# Interface mutations in a minibinder against a Pseudomonas conjugal transfer protein

A tryptophan, paired with a nearby phenylalanine, marks the binding site on this target, a TrbM/KikA/MpfK family conjugal transfer protein from Pseudomonas. The rest of the site comprises helical surface and loops bearing serines and aspartates. All structures and binding effects described here were computed, and none was measured.

Target sequence: MNLKRTIAAFAVVWAVGTSPASYAGDPCKTVICMWGLFSGTGVSGGCKGAVADYFSIVRYRKKKINWNATSDARSQFLNSCPSADRGFTRAINGRFGKSSG

Starting binder, 73 residues: ELLTYSEMINLFFKYYKKYKKELQKKKMPKKVRKLNAYALEFMIEMMDKMKNGKKYTKEEFKKMFNKYIKERL

Co-folded model of the target and the binder:
């Protein structure tokens, strides 16, 4: 019995089961970074990935961007940060939710 | 008592809004823009530190935020 492989396999299974945060990125960091963009500070260092996570959320219908669905998915991502101020997430998504970046 | 990641984000918005409201009452829009930039820098650093295992109490976080902003406004 290879104990190291058994432990690693079990840990990988649990990591996959809990990886919504790493798989979906960090929505709280994205709220903070997108608020910076909304407020006019631009894309500062350390925010490039978080901003890209937001704008990389795109929904399609028949090979064309569905901007309503895109905006809804982006709103859901921001609001998945449980501590995010809904006024901030609503303002961010109102400006950027139907934007290509 | 140590903050969770979620609690830290909540406290950030609370303290940020307080500073912003005070500067807006004083009609200081240039300082509001500086606040936005520095508060973002502070929080990016703090989120990185907590993801790397650093732990802070509410009082420590409050002192760090206030110091960071006061030194730069």
């Amino acid at each position: 019995m290879n104990l190291k492989r058994t432990i690693a396999a079990f840990a990988v299974v649990w990591a996959v089961g809990t990886s919504p945060a790493s798989y979906a990125g960090d929505p709280c960091k994205t709220v903070i970074c997108m608020w910076g963009l909304f407020s006019g500070t631009g894309v500062s260092g350390g925010c490039k990935g978080a901003v890209a996570d937001y704008f990389s959320i795109v929904r399609y219908r028949k090979k064309k961007i569905n901007w309503n669905a895109t905006s809804d998915a982006r709103s859901q991502f921001l609001n998945s940060c449980p501590s995010a101020d809904r006024g901030f997430t609503r303002a961010i998504n109102g400006r950027f939710g139907k934007s290509s970046g | 008592e140590l903050l969770t990641y979620s609690e830290m984000i909540n406290l950030f918005f609370k303290y940020y809004k307080k500073y912003k409201k005070e500067l807006q009452k004083k009609k200081m829009p240039k300082k509001v823009r500086k606040l936005n930039a520095y508060a973002l820098e502070f929080m990016i650093e703090m989120m990185d530190k907590m993801k790397n295992g650093k732990k802070y109490t509410k009082e420590e976080f409050k002192k760090m935020f206030n110091k960071y902003i006061k030194e730069r406004l």

The binder engaged the target with two helices. Helix 1 reached target Asp26, Ser83, Trp35 and Phe88, while helix 2 covered target Lys29, Ile32, Ser39 and Cys47. Each step mutated the parent sequence, meaning the best binder up to that point.

## The serine contacts and the hydrophobic face

Step 1 introduced N36F in helix 2, where binder Asn36 had rested against target Ser39. With this mutation in place, the binder was predicted to underperform the parent sequence. Phe36 found no stable partner, the pose shifted, and binder Tyr16 lost its hydrogen bond to target Trp35. The ring was probably too bulky for this polar edge.

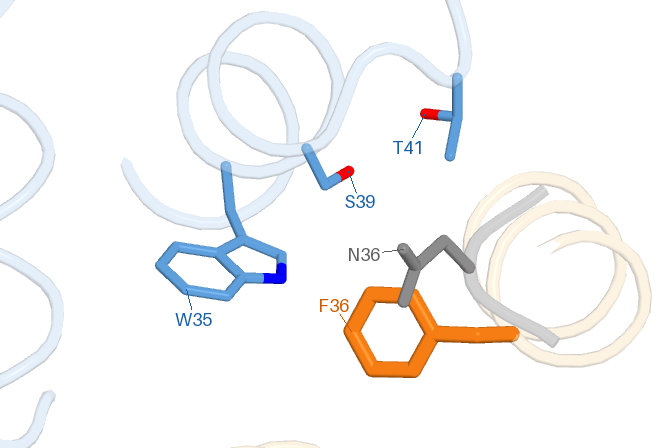
N36F beside target Trp35, Ser39 and Thr41, with the old side chain in gray, the new one in orange and target residues in blue. These views use one predicted model apiece and draw its polar contacts as dashes; the text goes by what most predictions agree on, which may be fewer bonds.

Step 2 made N10D in helix 1, at an asparagine lying against target Ser83. The modelled variant looked like neither a better nor a worse binder, so the parent sequence stayed. Asp10 only grazed that serine, suggesting that the original contact contributed little.

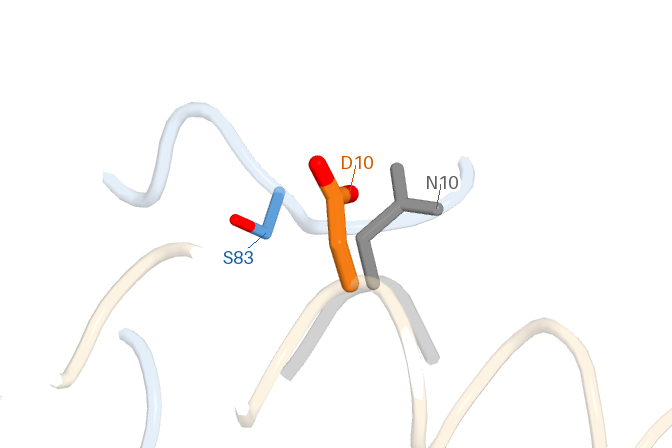
N10D near target Ser83.

Step 3 tested F13L, replacing a helix 1 ring that contacted target Ile32 and Phe88. Compared with the parent sequence, the variant showed a large loss of predicted affinity. No reliable pose emerged, leaving no contacts to explain why this hydrophobic substitution fared so poorly.

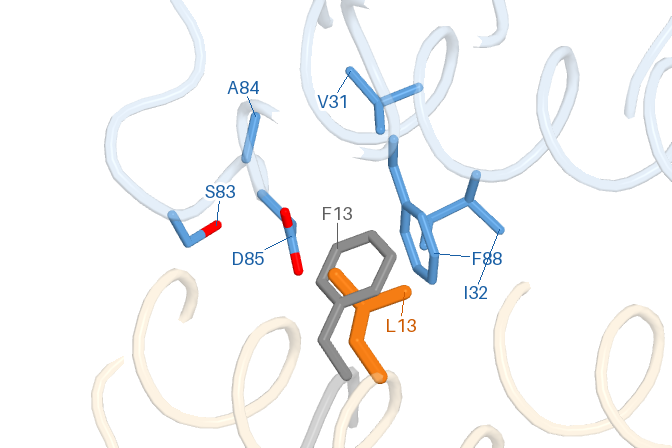
F13L with target Ile32, Asp85 and Phe88.

Step 4 combined S6I, F13P and L40F. Binder Ser6 had hydrogen-bonded through its backbone to target Ser83, Phe13 had contacted target Ile32 and Phe88, and Leu40 had met target Ile32 and Cys47. The changes were predicted to hurt binding severely, and the complex could not be modelled with confidence. Proline may have disrupted helix 1, but its effect was not isolated.

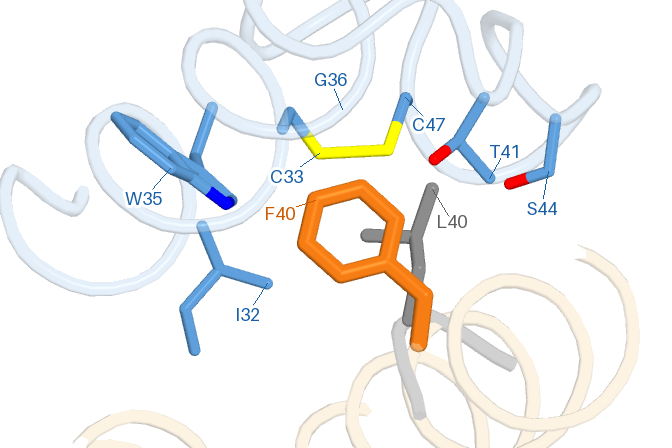
L40F among target Ile32, Cys33 and Cys47.

Step 5 applied S6Q alone, at the serine whose backbone bonded to target Ser83. The resulting binder outperformed the parent sequence in the prediction and replaced it. Gln6 kept that bond, added hydrogen bonds to the backbone and side chain of target Ser83, and lay against target Pro82. Its longer reach and amide group apparently suited the loop's polar atoms.

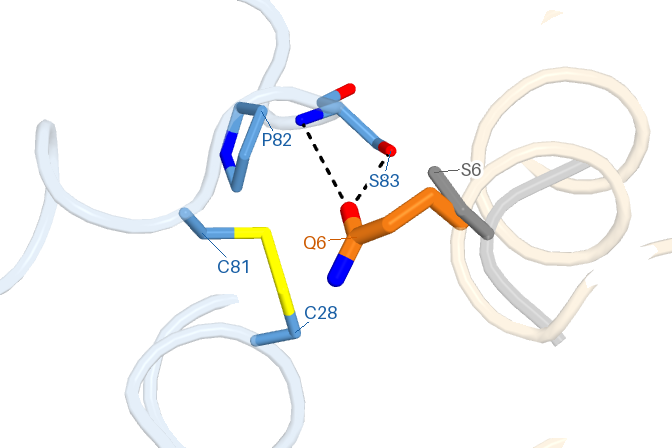
S6Q beside target Pro82 and Ser83.

## The flanks of the interface

Step 6 made K51H in helix 2, removing a salt bridge to target Asp26. The variant looked equivalent to the parent sequence in computed binding and was not kept. His51 leaned on target Tyr23 instead. Either the salt bridge was worth little or the new contact offset its loss.

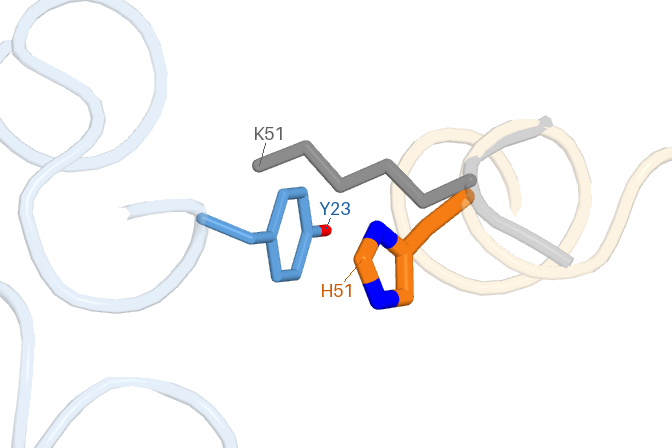
K51H near target Tyr23, with the old binder superimposed on the new pose.

Step 7 joined Q6W, Y16R and I44L. Binder Gln6 had bonded to target Ser83, Tyr16 had engaged target Trp35 and Phe88, and Ile44 had contacted target Lys29 and Cys47. Predicted affinity fell far below that of the parent sequence, with no dependable pose. Losing the amide and the aromatic ring together may have weakened both ends of the helix 1 contact.

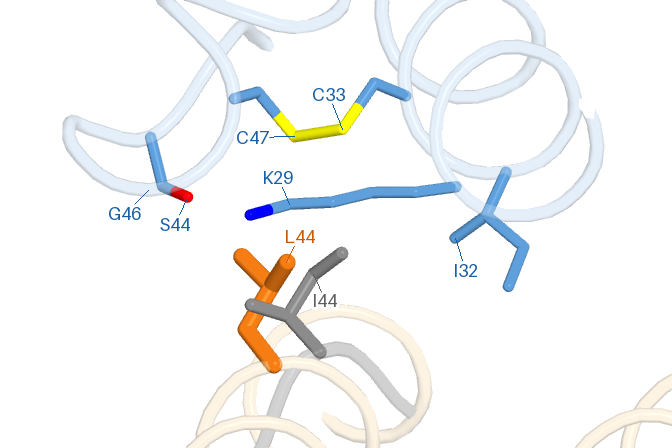
I44L with target Lys29, Cys33 and Cys47.

Step 8 introduced N10R, where the binder's asparagine now only brushed target Ser83. The mutation was predicted to help binding and entered the parent sequence. Arg10 touched the serine just as lightly, so direct contacts did not explain the gain. Longer-range attraction to target Asp85 was one possibility.

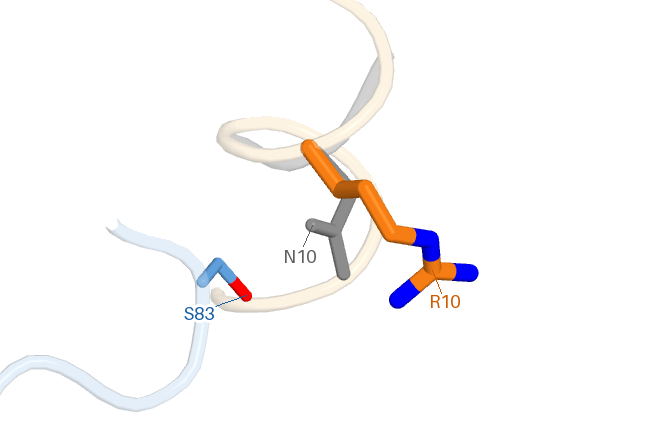
N10R near target Ser83.

## Helix 2 and the central contacts

Step 9 tested N36H, again replacing the binder asparagine beside target Ser39. The modelled binder greatly underperformed the parent sequence. His36 gave up that contact and merely skimmed target Thr41. Together with N36F, this suggested that rings fitted poorly here, whether polar or not.

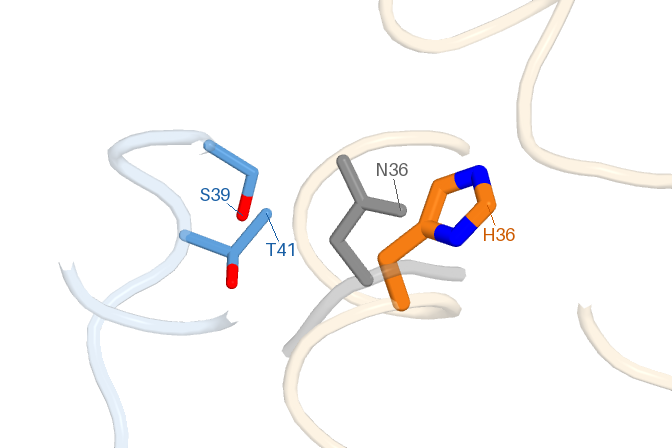
N36H near target Ser39 and Thr41.

Step 10 made I44F, at a helix 2 isoleucine nestled against target Lys29, Cys33, Gly46 and Cys47. In the prediction, the variant looked like a much worse binder. Phe44 retained only the two cysteines, and binder Met47 lost contact with target Cys28. The rigid ring probably crowded this patch and disturbed neighboring packing.

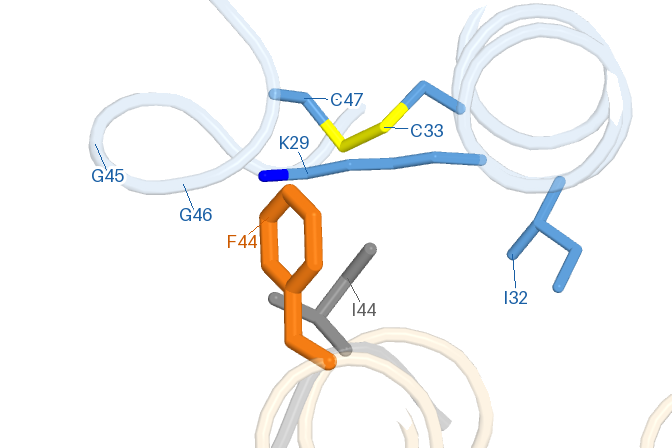
I44F among target Lys29, Cys33, Gly46 and Cys47.

Step 11 introduced I9F in helix 1, where the isoleucine contacted target Cys28 and Ser83. The binder showed a loss of computed affinity relative to the parent sequence. Phe9 exchanged the serine for target Ile32, while binder Ile44 and Met47 lost target Lys29 and Cys28, respectively. The extra bulk seemingly interfered with helix 2.

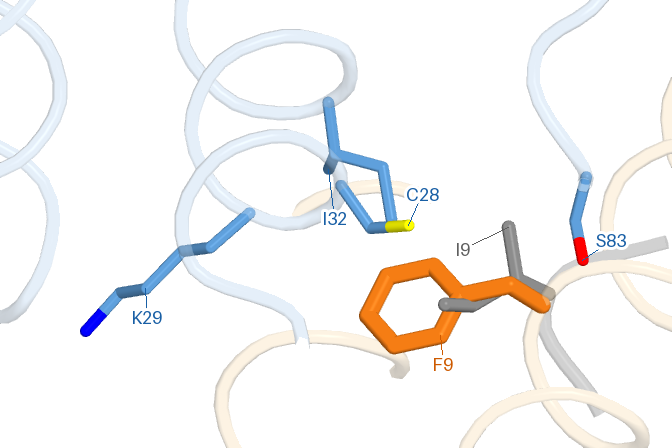
I9F with target Cys28, Ile32 and Ser83.

## The loop around target Ser83

Step 12 combined Q6Y, R10N and M47L. Binder Gln6 had bonded to target Ser83, Arg10 had grazed it, and Met47 had covered target Cys28, Lys29 and Ile32. The set was predicted to hurt binding greatly. Tyr6 touched target Cys28 and Pro82 without hydrogen bonding, Asn10 stayed marginal, and Leu47 kept only target Lys29. Polar and hydrophobic losses plausibly both contributed.

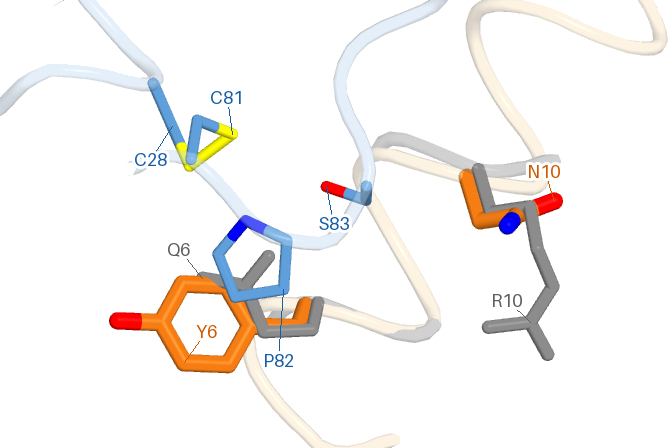
Q6Y and R10N near target Cys28, Pro82 and Ser83.

Step 13 made E7D, at a helix 1 glutamate in faint contact with target Ser83. The binder matched the parent sequence in predicted binding and was set aside. Asp7 was equally peripheral, which likely made shortening the acid inconsequential.

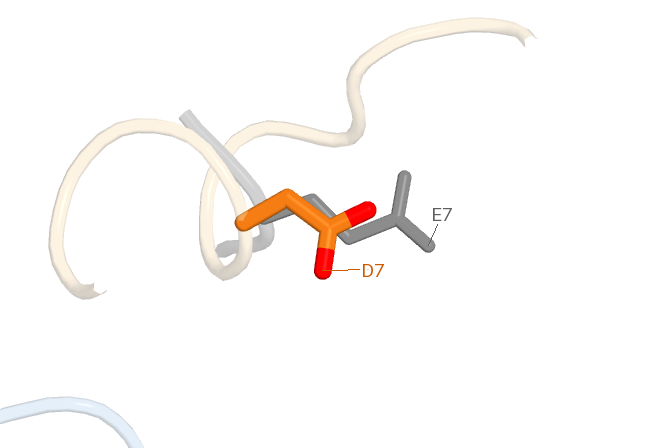
E7D, with no target residue close enough to be drawn.

Step 14 joined Q6N, E7G and F12M, altering the binder glutamine bonded to target Ser83, the glutamate beside it and a ring resting on target Ile32. The modelled variant looked far worse than the parent sequence. The pose moved, Asn6 lost the hydrogen bonds, and neither Gly7 nor Met12 held a contact. Asparagine may have been too short, although glycine could also have loosened the helix.

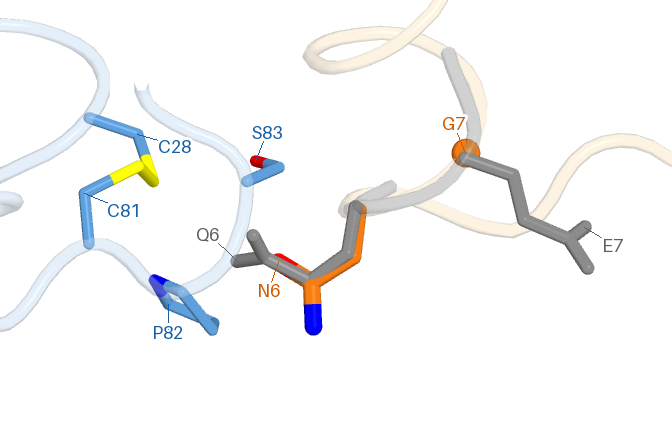
Q6N and E7G near target Pro82 and Ser83.

## The surface from target Asp26 to Trp35

Step 15 tested L40V, at the helix 2 leucine contacting target Ile32. The binder showed a gain in predicted affinity and became the parent sequence. Val40 kept that contact, while binder Phe13 gained target Ala84 and binder Met43 lost target Ile32. A smaller hydrophobic group may have let the helices settle better, though the contacts gave little evidence.

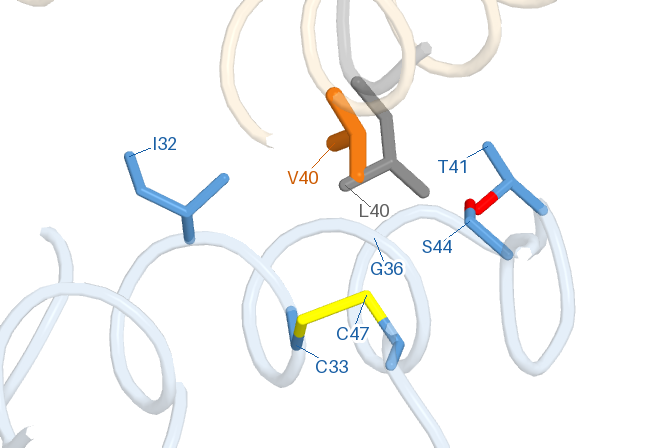
L40V with target Ile32, Gly36 and Cys47.

Step 16 combined Y5K, Q6S and V40T. Binder Tyr5 had packed against and hydrogen-bonded to target Asp26, Gln6 had bonded to target Ser83, and Val40 had touched target Ile32. The changes were computed to hurt binding badly. Lys5 formed a salt bridge with target Asp26, but Ser6 and Thr40 made only glancing contacts. The charge pair apparently could not repay the lost packing and hydrogen bonds.

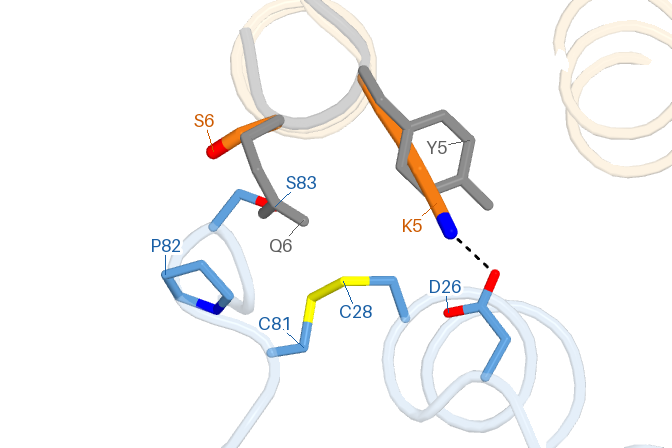
Q6S and Y5K near target Asp26, Pro82 and Ser83.

Step 17 applied F13A, A37Y and I44S. Binder Phe13 had spanned target Val31, Ile32, Ala84, Asp85 and Phe88, Ala37 had touched target Thr41, and Ile44 had occupied the patch around target Cys33 and Cys47. The variant was predicted to match the parent sequence, which was retained. Ala13 scarcely reached target Asp85, Tyr37 lay on target Thr41, and Ser44 hydrogen-bonded to the backbone of target Gly45. New contacts may have offset lost packing, so neither large hydrophobic residue appeared indispensable.

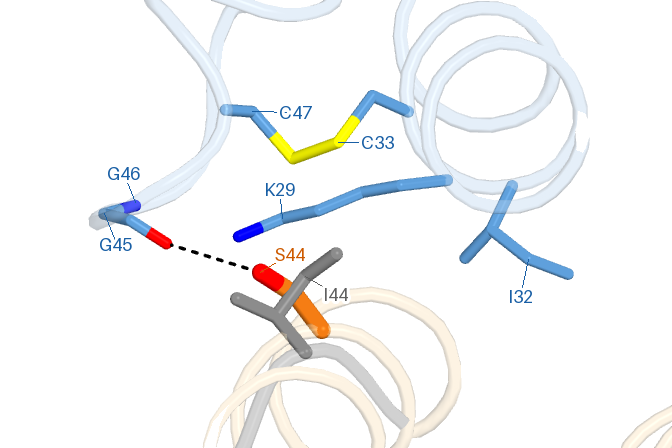
I44S near target Cys33, Gly45 and Cys47.

Step 18 combined F13T, A37K and M50Y, changing the same broadly packed Phe13, the alanine beside target Thr41 and a helix 2 methionine with no lasting target contact. The variant looked like a better binder in the prediction, and all three mutations were carried forward. Thr13 contacted target Asp85 and Phe88, Lys37 grazed target Thr41, and Tyr50 stayed unengaged. Binder Arg10 gained a hydrogen bond to the backbone of target Pro82, although Gln6 lost its own backbone bond and Val40 left target Ile32. Helix 1 may have reseated against the loop, but no single mutation could be credited.

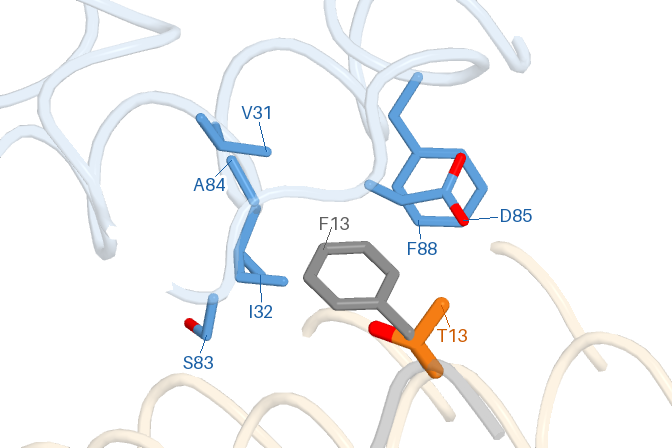
F13T with target Ile32, Asp85 and Phe88.

Step 19 introduced Y5K, R10A and Y16F, at binder residues hydrogen-bonded to target Asp26, Pro82 and Trp35, respectively. Compared with the parent sequence, the binder showed a large loss of predicted affinity. Lys5 formed a salt bridge to target Asp26, Ala10 lost contact, and Phe16 kept its aromatic packing without the hydrogen bond. The combined loss of these bonds was a likely cause.

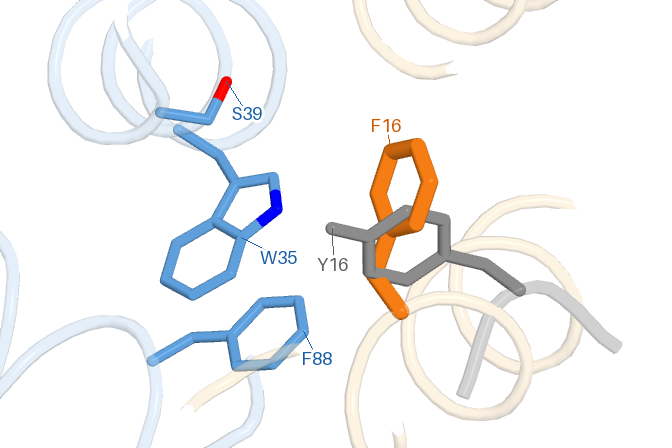
Y16F beside target Trp35, Ser39 and Phe88.

## The resulting interface

The best design came from step 18 and carried S6Q, N10R, F13T, A37K, L40V and M50Y. It was predicted to bind far better than the starting binder, with a confidently modelled interface.

Final sequence: ELLTYQEMIRLFTKYYKKYKKELQKKKMPKKVRKLNKYAVEFMIEMMDKYKNGKKYTKEEFKKMFNKYIKERL

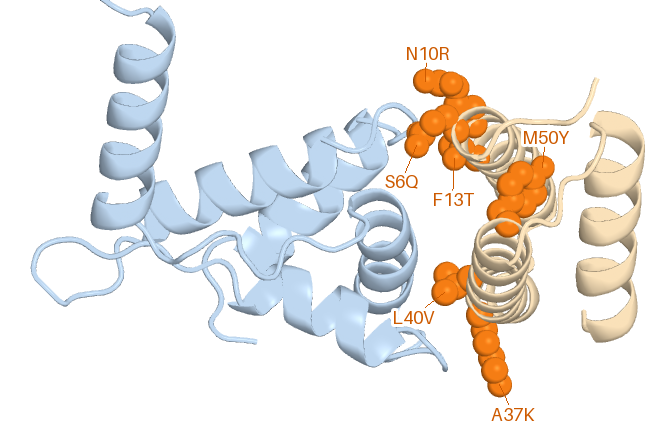
The final complex, with the target in pale blue, the binder in pale orange and side chains differing from the start as orange spheres.

The predictions favored long polar side chains facing target Pro82 and Ser83, namely glutamine at binder position 6 and arginine at 10. Binder Tyr5 and Tyr16 supplied both packing and hydrogen bonds at target Asp26 and Trp35, and binder Lys17 paired with target Asp85. The tyrosines were replaced only alongside other mutations, so their individual value remained uncertain.

Binder Ile9, Phe12, Ile44 and Met47 covered the central surface around target Cys28, Ile32 and Cys47. Compact residues were favored nearby: asparagine at binder position 36, valine at 40 and, in combination with other changes, threonine at 13. The predictions argued against rings at binder positions 9, 36 and 44, against leucine at 13, and against combinations that gave up the hydrogen bonds of Gln6.